Mutations in a minibinder against bacterial L-fucose mutarotase

The target is a bacterial L-fucose mutarotase, an enzyme that interconverts the alpha and beta forms of L-fucose. The site spans two helical segments and their neighboring loops, where hydrophobic side chains lie among polar and charged ones.

Target sequence: MNAHIARHCLMLDLRNDPTVIAQYDAYHEAVWPEVLEALKASGIVDMTIWRRETRLVMLIKTEPDFSFDKLVAGPDVHPRVTEWNALMASFQQPLPNASTKEWQPAKLAFNMQTQLKRP

Starting minibinder, 92 residues: SRRLSPREQRVFMAFANAFPPSPEEIREDGRNGGMAELARRLLAKARRKGSDEELVAKFKEFLKGPGSPFPKNEEERREIEEGFREFLRRNR

Computed backbone of the complex, before any changes:
């Protein structure tokens, strides 16, 4: 049981091309087993990716020691994971005003439960 | 499958974007294939519709297109084009 789950929200865009969008959706309907295993091993407890038009939102729950570096770099990264990440990058584009095609963390603007616990 | 070199990865990714697989082909790849196997299936499909010369012409036009995420500069474009020709030769 994971008593200390961290929650993250990240955003990114897809290239504005219907073929890219269709491919992205199809790849995520049948994610490669090696990628799924890597997500489990990295400390990710739960992950969903939501898409509206070209905008992506990733919602993840992680163990406290999680680091995205475990997924994208290092000598132990499975070759199929490297291929998957490169393929996904070919579909993606930066958010407006972002300098990179990496997933960008969103700032937590409101947490109802924290507000309800105020004295 | 074996780890692809960075050059091979760029060629495969550019090819899959220029000659996109159907959703069904993508799902089949996820169950029992890999990027290299998908690329071979896509090539066989493309060859049924055009000569290798026509495929190269289409690929080059894709790389020049304003929507292409490839290449980042002229040197990379030539490398990807050369890599695609090599891919065609290896898979006759």
């Amino acid at each position: 049981m994971n008593a200390h789950i961290a929650r993250h929200c990240l955003m990114l865009d897809l290239r504005n091309d219907p073929t890219v969008i269709a491919q992205y959706d199809a790849y995520h309907e049948a994610v490669w087993p090696e990628v799924l295993e890597a997500l489990k091993a990295s400390g990710i407890v739960d992950m969903t990716i939501w898409r509206r038009e070209t905008r992506l939102v990733m919602l993840i729950k992680t163990e406290p020691d999680f680091s995205f570096d475990k997924l994208v770099a290092g000598p132990d990264v499975h070759p199929r994971v490297t291929e998957w990440n490169a393929l996904m990058a070919s579909f993606q584009q930066p958010l407006p005003n972002a300098s990179t095609k990496e997933w960008q963390p969103a700032k937590l603007a409101f947490n109802m439960q924290t507000q309800l616990k105020r004295p | 499958s074996r780890r692809l070199s960075p050059r091979e990865q760029r060629v495969f990714m550019a090819f899959a974007n220029a000659f996109p697989p159907s959703p069904e082909e993508i799902r089949e790849d996820g169950r029992n294939g890999g990027m290299a196997e998908l690329a071979r299936r896509l090539l066989a499909k493309a060859r049924r519709k055009g000569s290798d010369e026509e495929l190269v012409a289409k690929f080059k036009e894709f790389l020049k297109g304003p929507g292409s995420p490839f290449p980042k500069n002229e040197e990379e474009r030539r490398e990807i084009e050369e890599g695609f020709r090599e891919f065609l030769r290896r898979n006759r």

All structures and binding effects described here are computed, and none has been measured. Each round mutates the baseline, the best design so far, and its mutations are carried forward only if the variant becomes the new baseline.

In round 1, the I26F variant is predicted to bind worse than the baseline. Ile26, in the binder's second helix, packs against target Gln23, Ala26 and Tyr27. With phenylalanine, the binder cannot be placed reliably, so a poor fit of the larger ring is only an inference.

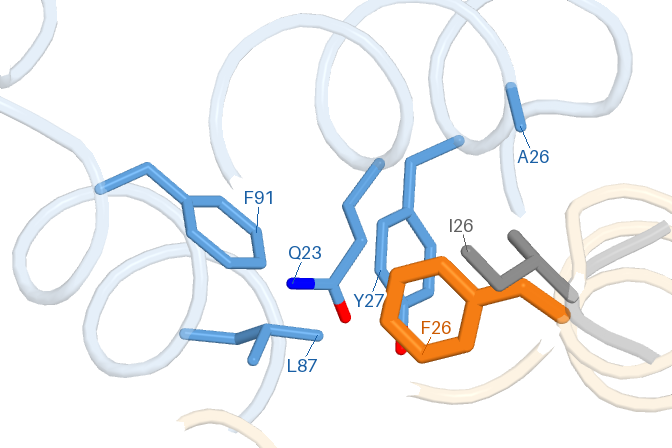
I26F overlaid on the baseline pose near target Gln23, Ala26 and Tyr27, with the old side chain gray, the new one orange and target residues blue. In every panel, a dashed line is a polar contact in that particular model; the text follows the consensus of the predictions, so the two can differ.

With I26L and F87L in round 2, the modelled complex seems more loosely bound. Leucine changes the branching of the side chain facing target Gln23, Ala26 and Tyr27, while Phe87, in the binder's fifth helix, has no stable target contact to lose. The pose is uncertain, and the two effects cannot be separated.

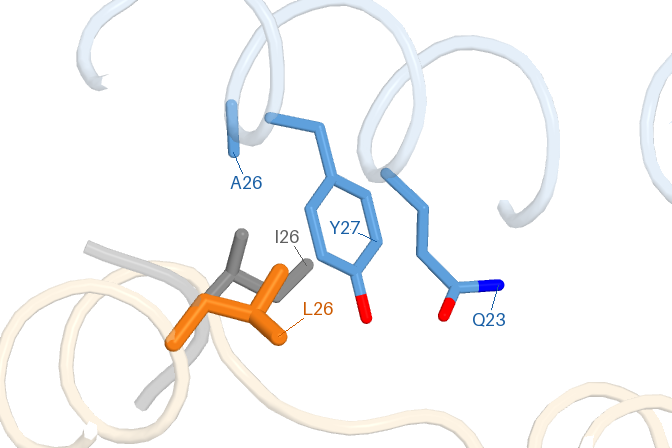
I26L overlaid on the baseline pose near target Gln23, Ala26 and Tyr27.

In round 3, the predicted effect of I26S on binding is detrimental. No dependable pose emerges, but a small, polar serine probably cannot replace the hydrophobic surface that isoleucine presents to target Ala26 and Tyr27.

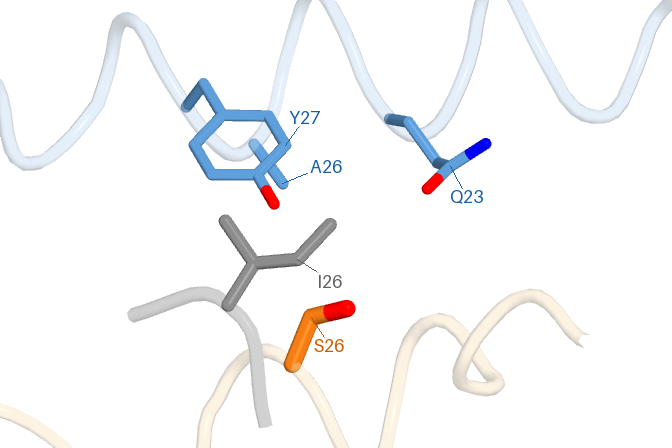
I26S overlaid on the baseline pose near target Gln23, Ala26 and Tyr27.

Round 4 compares A16F with the baseline, and its predicted binding is better. Ala16, in the binder's first helix, grazes target Gln23, whereas phenylalanine reaches target Tyr27 and Leu87. These contacts are light, but the ring may help cover the hydrophobic surface between the target's helices. A16F is carried forward.

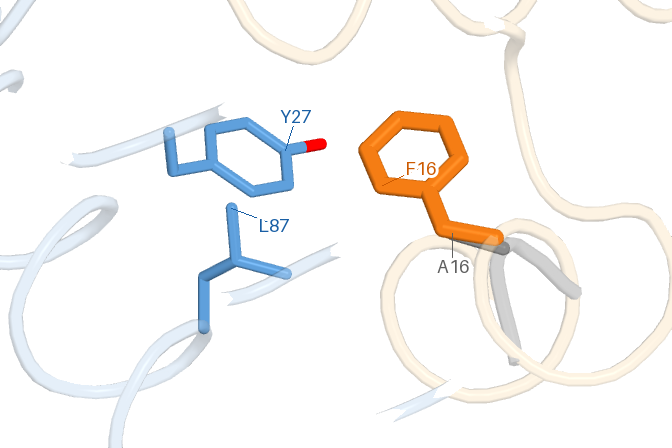
A16F with target Tyr27 and Leu87.

With P20Y in round 5, the modelled complex seems far more loosely bound. Pro20 lies in a binder loop against target Thr19, and the tyrosine variant has no well-defined placement. Proline's compact ring restricts the backbone and may hold the loop in a shape that a bulky tyrosine does not support.

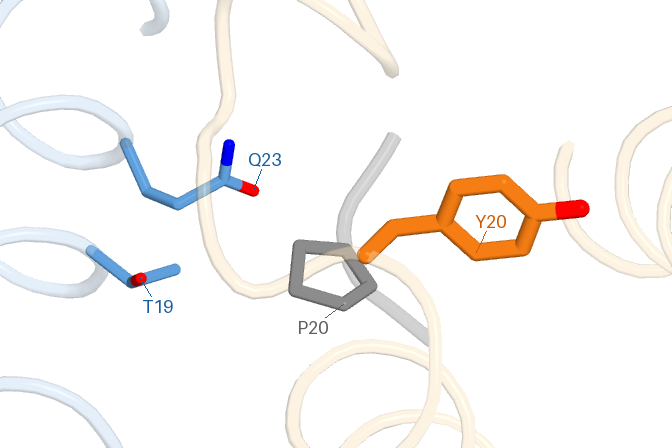
P20Y overlaid on the baseline pose near target Thr19 and Gln23.

In round 6, the computed effect of N17I is unfavorable. Asn17, in the binder's first helix, hydrogen-bonds to target Arg15 and Ser90. The isoleucine side chain only brushes them and cannot form hydrogen bonds, which likely explains the loss.

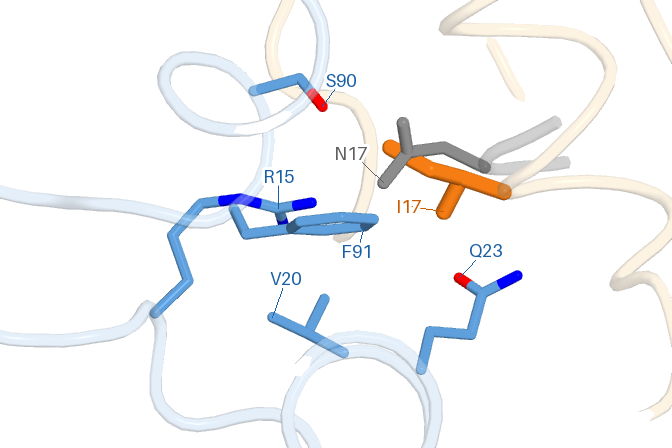
N17I with target Arg15, Ser90 and neighboring residues.

In round 7, I26L alone is predicted to bind worse than the baseline. Packing against target Gln23, Ala26 and Tyr27 gives way to an uncertain pose. Leucine matches isoleucine in size and is similarly hydrophobic, so this patch appears sensitive to side-chain shape.

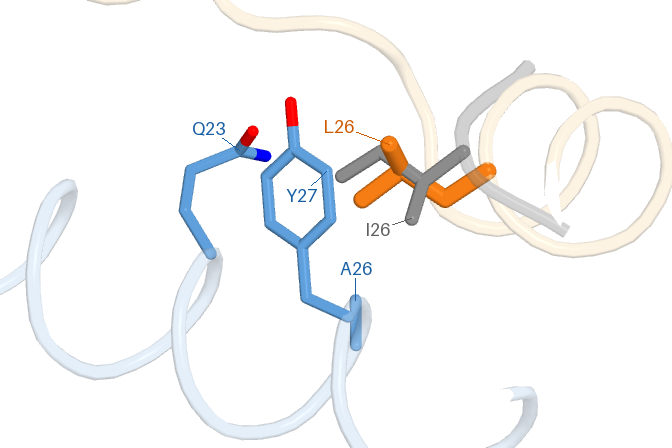
I26L with target Gln23, Ala26 and Tyr27.

With M13A and F62Q in round 8, the modelled complex seems far more tightly bound. In the binder's first helix, Met13 packs against target Ala86 and Leu87, while alanine only skims these and Ser90. In its fourth helix, Phe62 has no persistent contact, while glutamine lightly meets target Arg15. Elsewhere, binder Gln9 gains a hydrogen bond to target Thr82 and packing against Thr82 and Ala86, and binder Phe70 loses its packing against target Ser90. The first helix may settle differently, but neither mutation can be credited alone. Both enter the baseline.

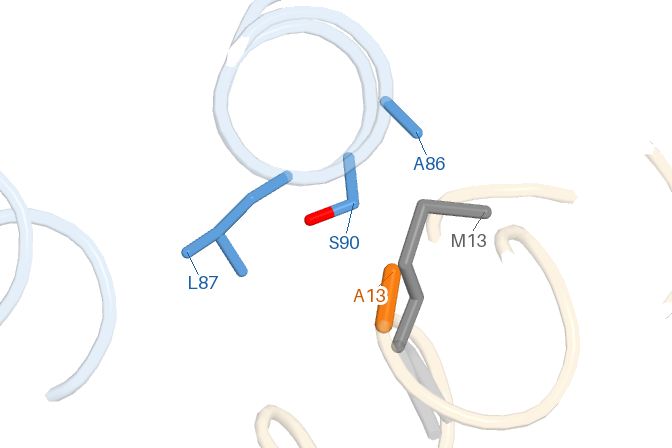
M13A with target Ala86, Leu87 and Ser90.

In round 9, the predicted effect of G30F with G34K is strongly detrimental. Both replace binder loop glycines that make only light contact. Phe30 packs against target Ala30, Val31, Trp32 and Pro33, while Lys34 remains marginal at target Arg80 and Glu83. Binder Phe16 gains packing against target Leu87, but binder Asn17 and Asp29 lose hydrogen bonds to target Ser90 and Arg80, respectively, and binder Pro20 loses packing against target Gln23. The added side chains may distort the loop and shift the binder.

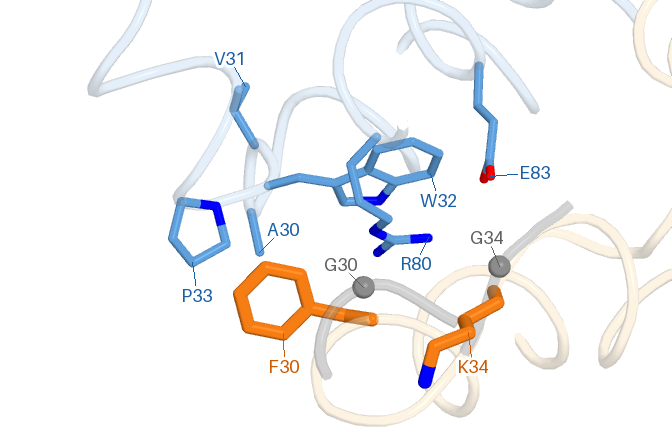
G30F and G34K with target Ala30 through Pro33, Arg80 and Glu83.

Round 10 combines A13G, G34Y and P69D, and predicted binding is far worse. In the baseline, binder Ala13 and Gly34 touch the target lightly, and binder loop residue Pro69 rests against target Arg15 and Ser90. The variant cannot be positioned with confidence. All three mutations alter backbone preferences, and any could contribute.

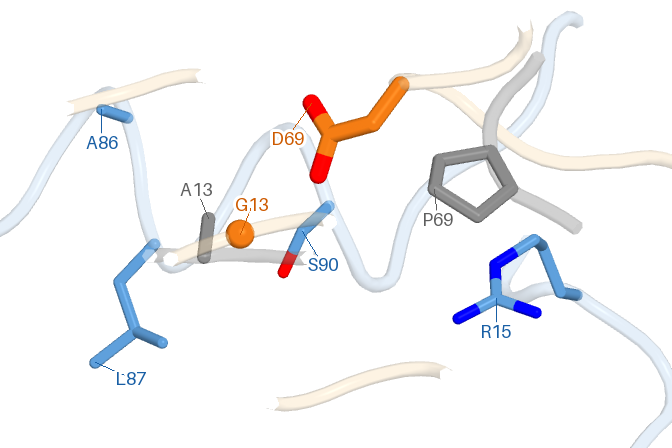
P69D and A13G with target Arg15, Ala86, Leu87 and Ser90.

With I26L on the current baseline in round 11, the modelled complex seems far more loosely bound. Isoleucine still packs against target Gln23, Ala26 and Tyr27, and leucine again leaves the pose unresolved. The mutations kept from round 8 apparently do not relax this shape preference.

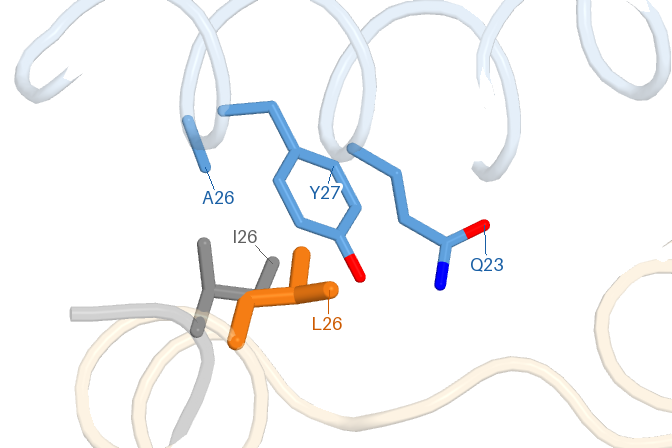
I26L beside target Gln23, Ala26 and Tyr27.

In round 12, the computed effect of L4F, A13D and I26L is strongly unfavorable. Binder Leu4, in the N-terminal loop, originally lies against target Glu83, and the variant has no reliable pose. Aspartate would bring a charge near target Ala86 and Leu87, but I26L alone already gives a large predicted loss, so little follows about the other mutations.

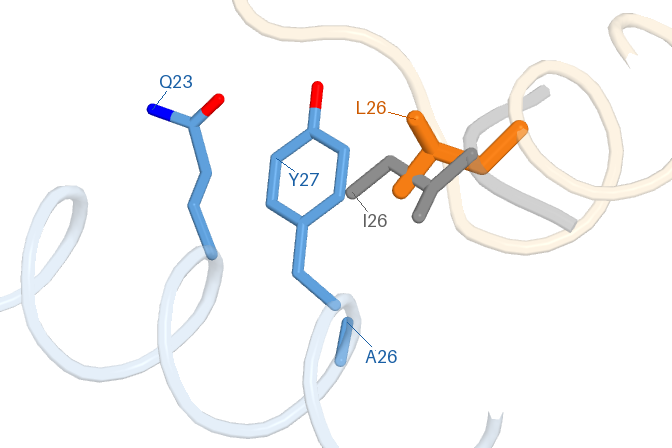
I26L overlaid on the baseline pose near target Gln23, Ala26 and Tyr27.

In round 13, the N17W variant is predicted to bind far worse than the baseline. Tryptophan lies against target Arg15 but gives up the hydrogen bonds to Arg15 and Ser90. Binder Asp29 loses its salt bridge and backbone hydrogen bond to target Arg80, and binder Pro20 its packing against target Gln23. New contacts from binder Gln9 to target Glu83 and from binder Pro21 to target Gln23 apparently do not compensate.

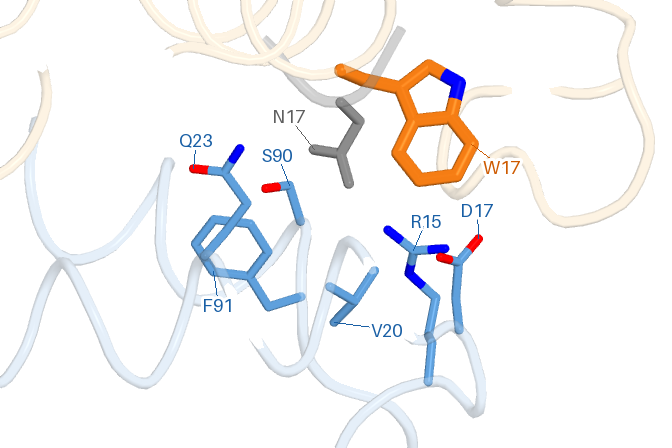
N17W with target Arg15, Gln23, Ser90 and neighboring residues.

With L4W and Q62H in round 14, the modelled complex seems much more loosely bound. Tryptophan packs against target Glu83 as leucine does, and histidine loses glutamine's faint contact with target Arg15. Binder Arg3 gains a hydrogen bond to the backbone of target Gly74, and binder Met35 gains packing against target Trp32. These contacts do not explain so large a loss.

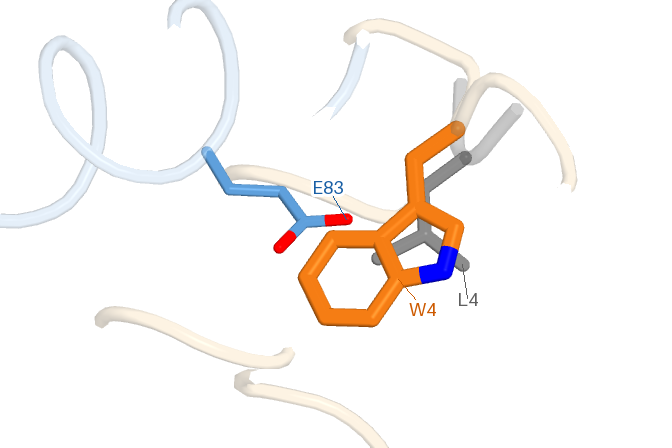
L4W with target Glu83.

In round 15, the predicted effect of M35Y is strongly detrimental. Met35, in the binder's third helix, packs against target Glu83 and Leu87 and hydrogen-bonds to Glu83 through its backbone. The variant's placement is uncertain, but a rigid ring may not fit where the flexible methionine does.

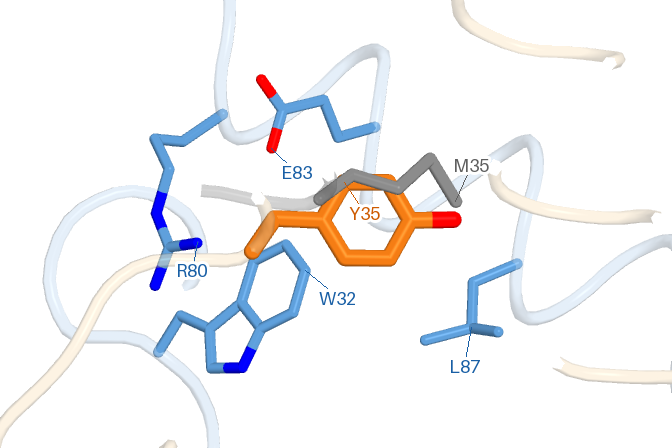
M35Y with target Trp32, Arg80, Glu83 and Leu87.

Round 16 pairs I26L with L38F, and predicted binding is far worse. Leu38, in the binder's third helix, grazes target Tyr27, which binder Ile26 also contacts. No trustworthy pose results. The added ring does not rescue I26L, although its own effect is unknown.

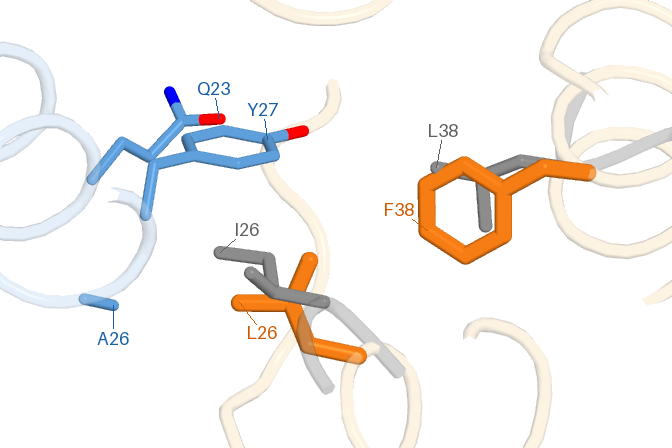
I26L and L38F overlaid on the baseline pose near target Gln23, Ala26 and Tyr27.

With A13K in round 17, the modelled complex seems far more loosely bound. Alanine's light contacts with target Ala86, Leu87 and Ser90 give way to an ill-defined pose. One plausible cause is the cost of burying a charge against this largely nonpolar surface.

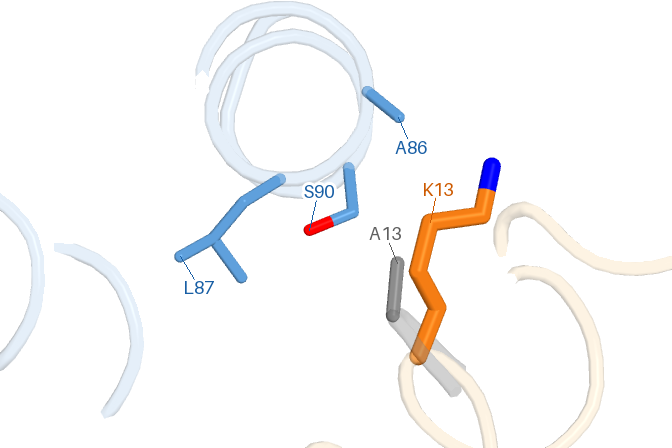
A13K with target Ala86, Leu87 and Ser90.

In round 18, the predicted effect of Q9L, A13Q and D29Q is favorable. Binder Leu9 packs against target Glu83, replacing glutamine's contacts with Thr82 and Ala86. Binder Gln13 hydrogen-bonds to the backbone of target Ala86 and packs against Ala86 and Ser90, suggesting that a longer neutral side chain can fit here. In the binder's second helix, Gln29 gives up aspartate's salt bridge and backbone hydrogen bond to target Arg80.

Binder Phe16, Pro21 and Pro23 also gain packing against target Leu87, Gln23 and Ala22, respectively, while binder Asn17 loses its bond to target Ser90 and binder Pro20 its packing against target Gln23. The new contacts may outweigh the lost ones, but no mutation is isolated. All three are kept.

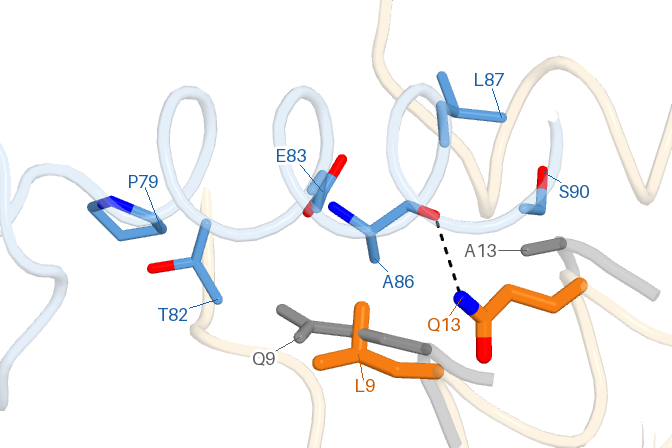
Q9L and A13Q with target Thr82, Glu83, Ala86, Ser90 and neighboring residues.

The round 18 variant is the best overall. It differs from the start by Q9L, M13Q, A16F, D29Q and F62Q, has a confidently modelled interface and is predicted to bind far better than the starting design.

Final sequence: SRRLSPRELRVFQAFFNAFPPSPEEIREQGRNGGMAELARRLLAKARRKGSDEELVAKFKEQLKGPGSPFPKNEEERREIEEGFREFLRRNR

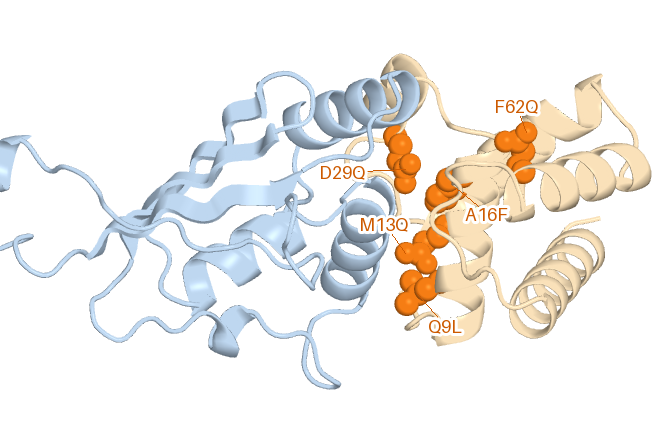
The final complex, with the target pale blue, the binder pale orange and side chains that differ from the start as orange spheres.

Against this target, the predictions favor closely fitted hydrophobic side chains: binder Ile26 against target Gln23, Ala26 and Tyr27, a flexible Met35 against target Glu83 and Leu87, and an aromatic Phe16 beside target Leu87. They also favor proline at binder position 20, near target Thr19, and asparagine over isoleucine or tryptophan at 17, although its hydrogen bonds do not persist in the final model. Neutral alanine or glutamine at binder position 13 is favored, as are Leu9, Gln29 and Gln62, but each only as part of a combination. Around this core, the best model has hydrogen bonds from binder Arg3 to target Val77 and Thr82, a salt bridge from binder Arg27 to target Glu29, and backbone hydrogen bonds from binder Gly30 and Gly33 to target Trp32 and Arg80.

The predictions disfavor leucine, phenylalanine or serine at binder position 26, tyrosine at 20 or 35, and lysine at 13. Bulky replacements for binder Leu4, Gly30 and Gly34 also appear unfavorable, though they occur only alongside other mutations. Overall, the models favor matching side-chain shape and polarity to each patch over simply adding contact area.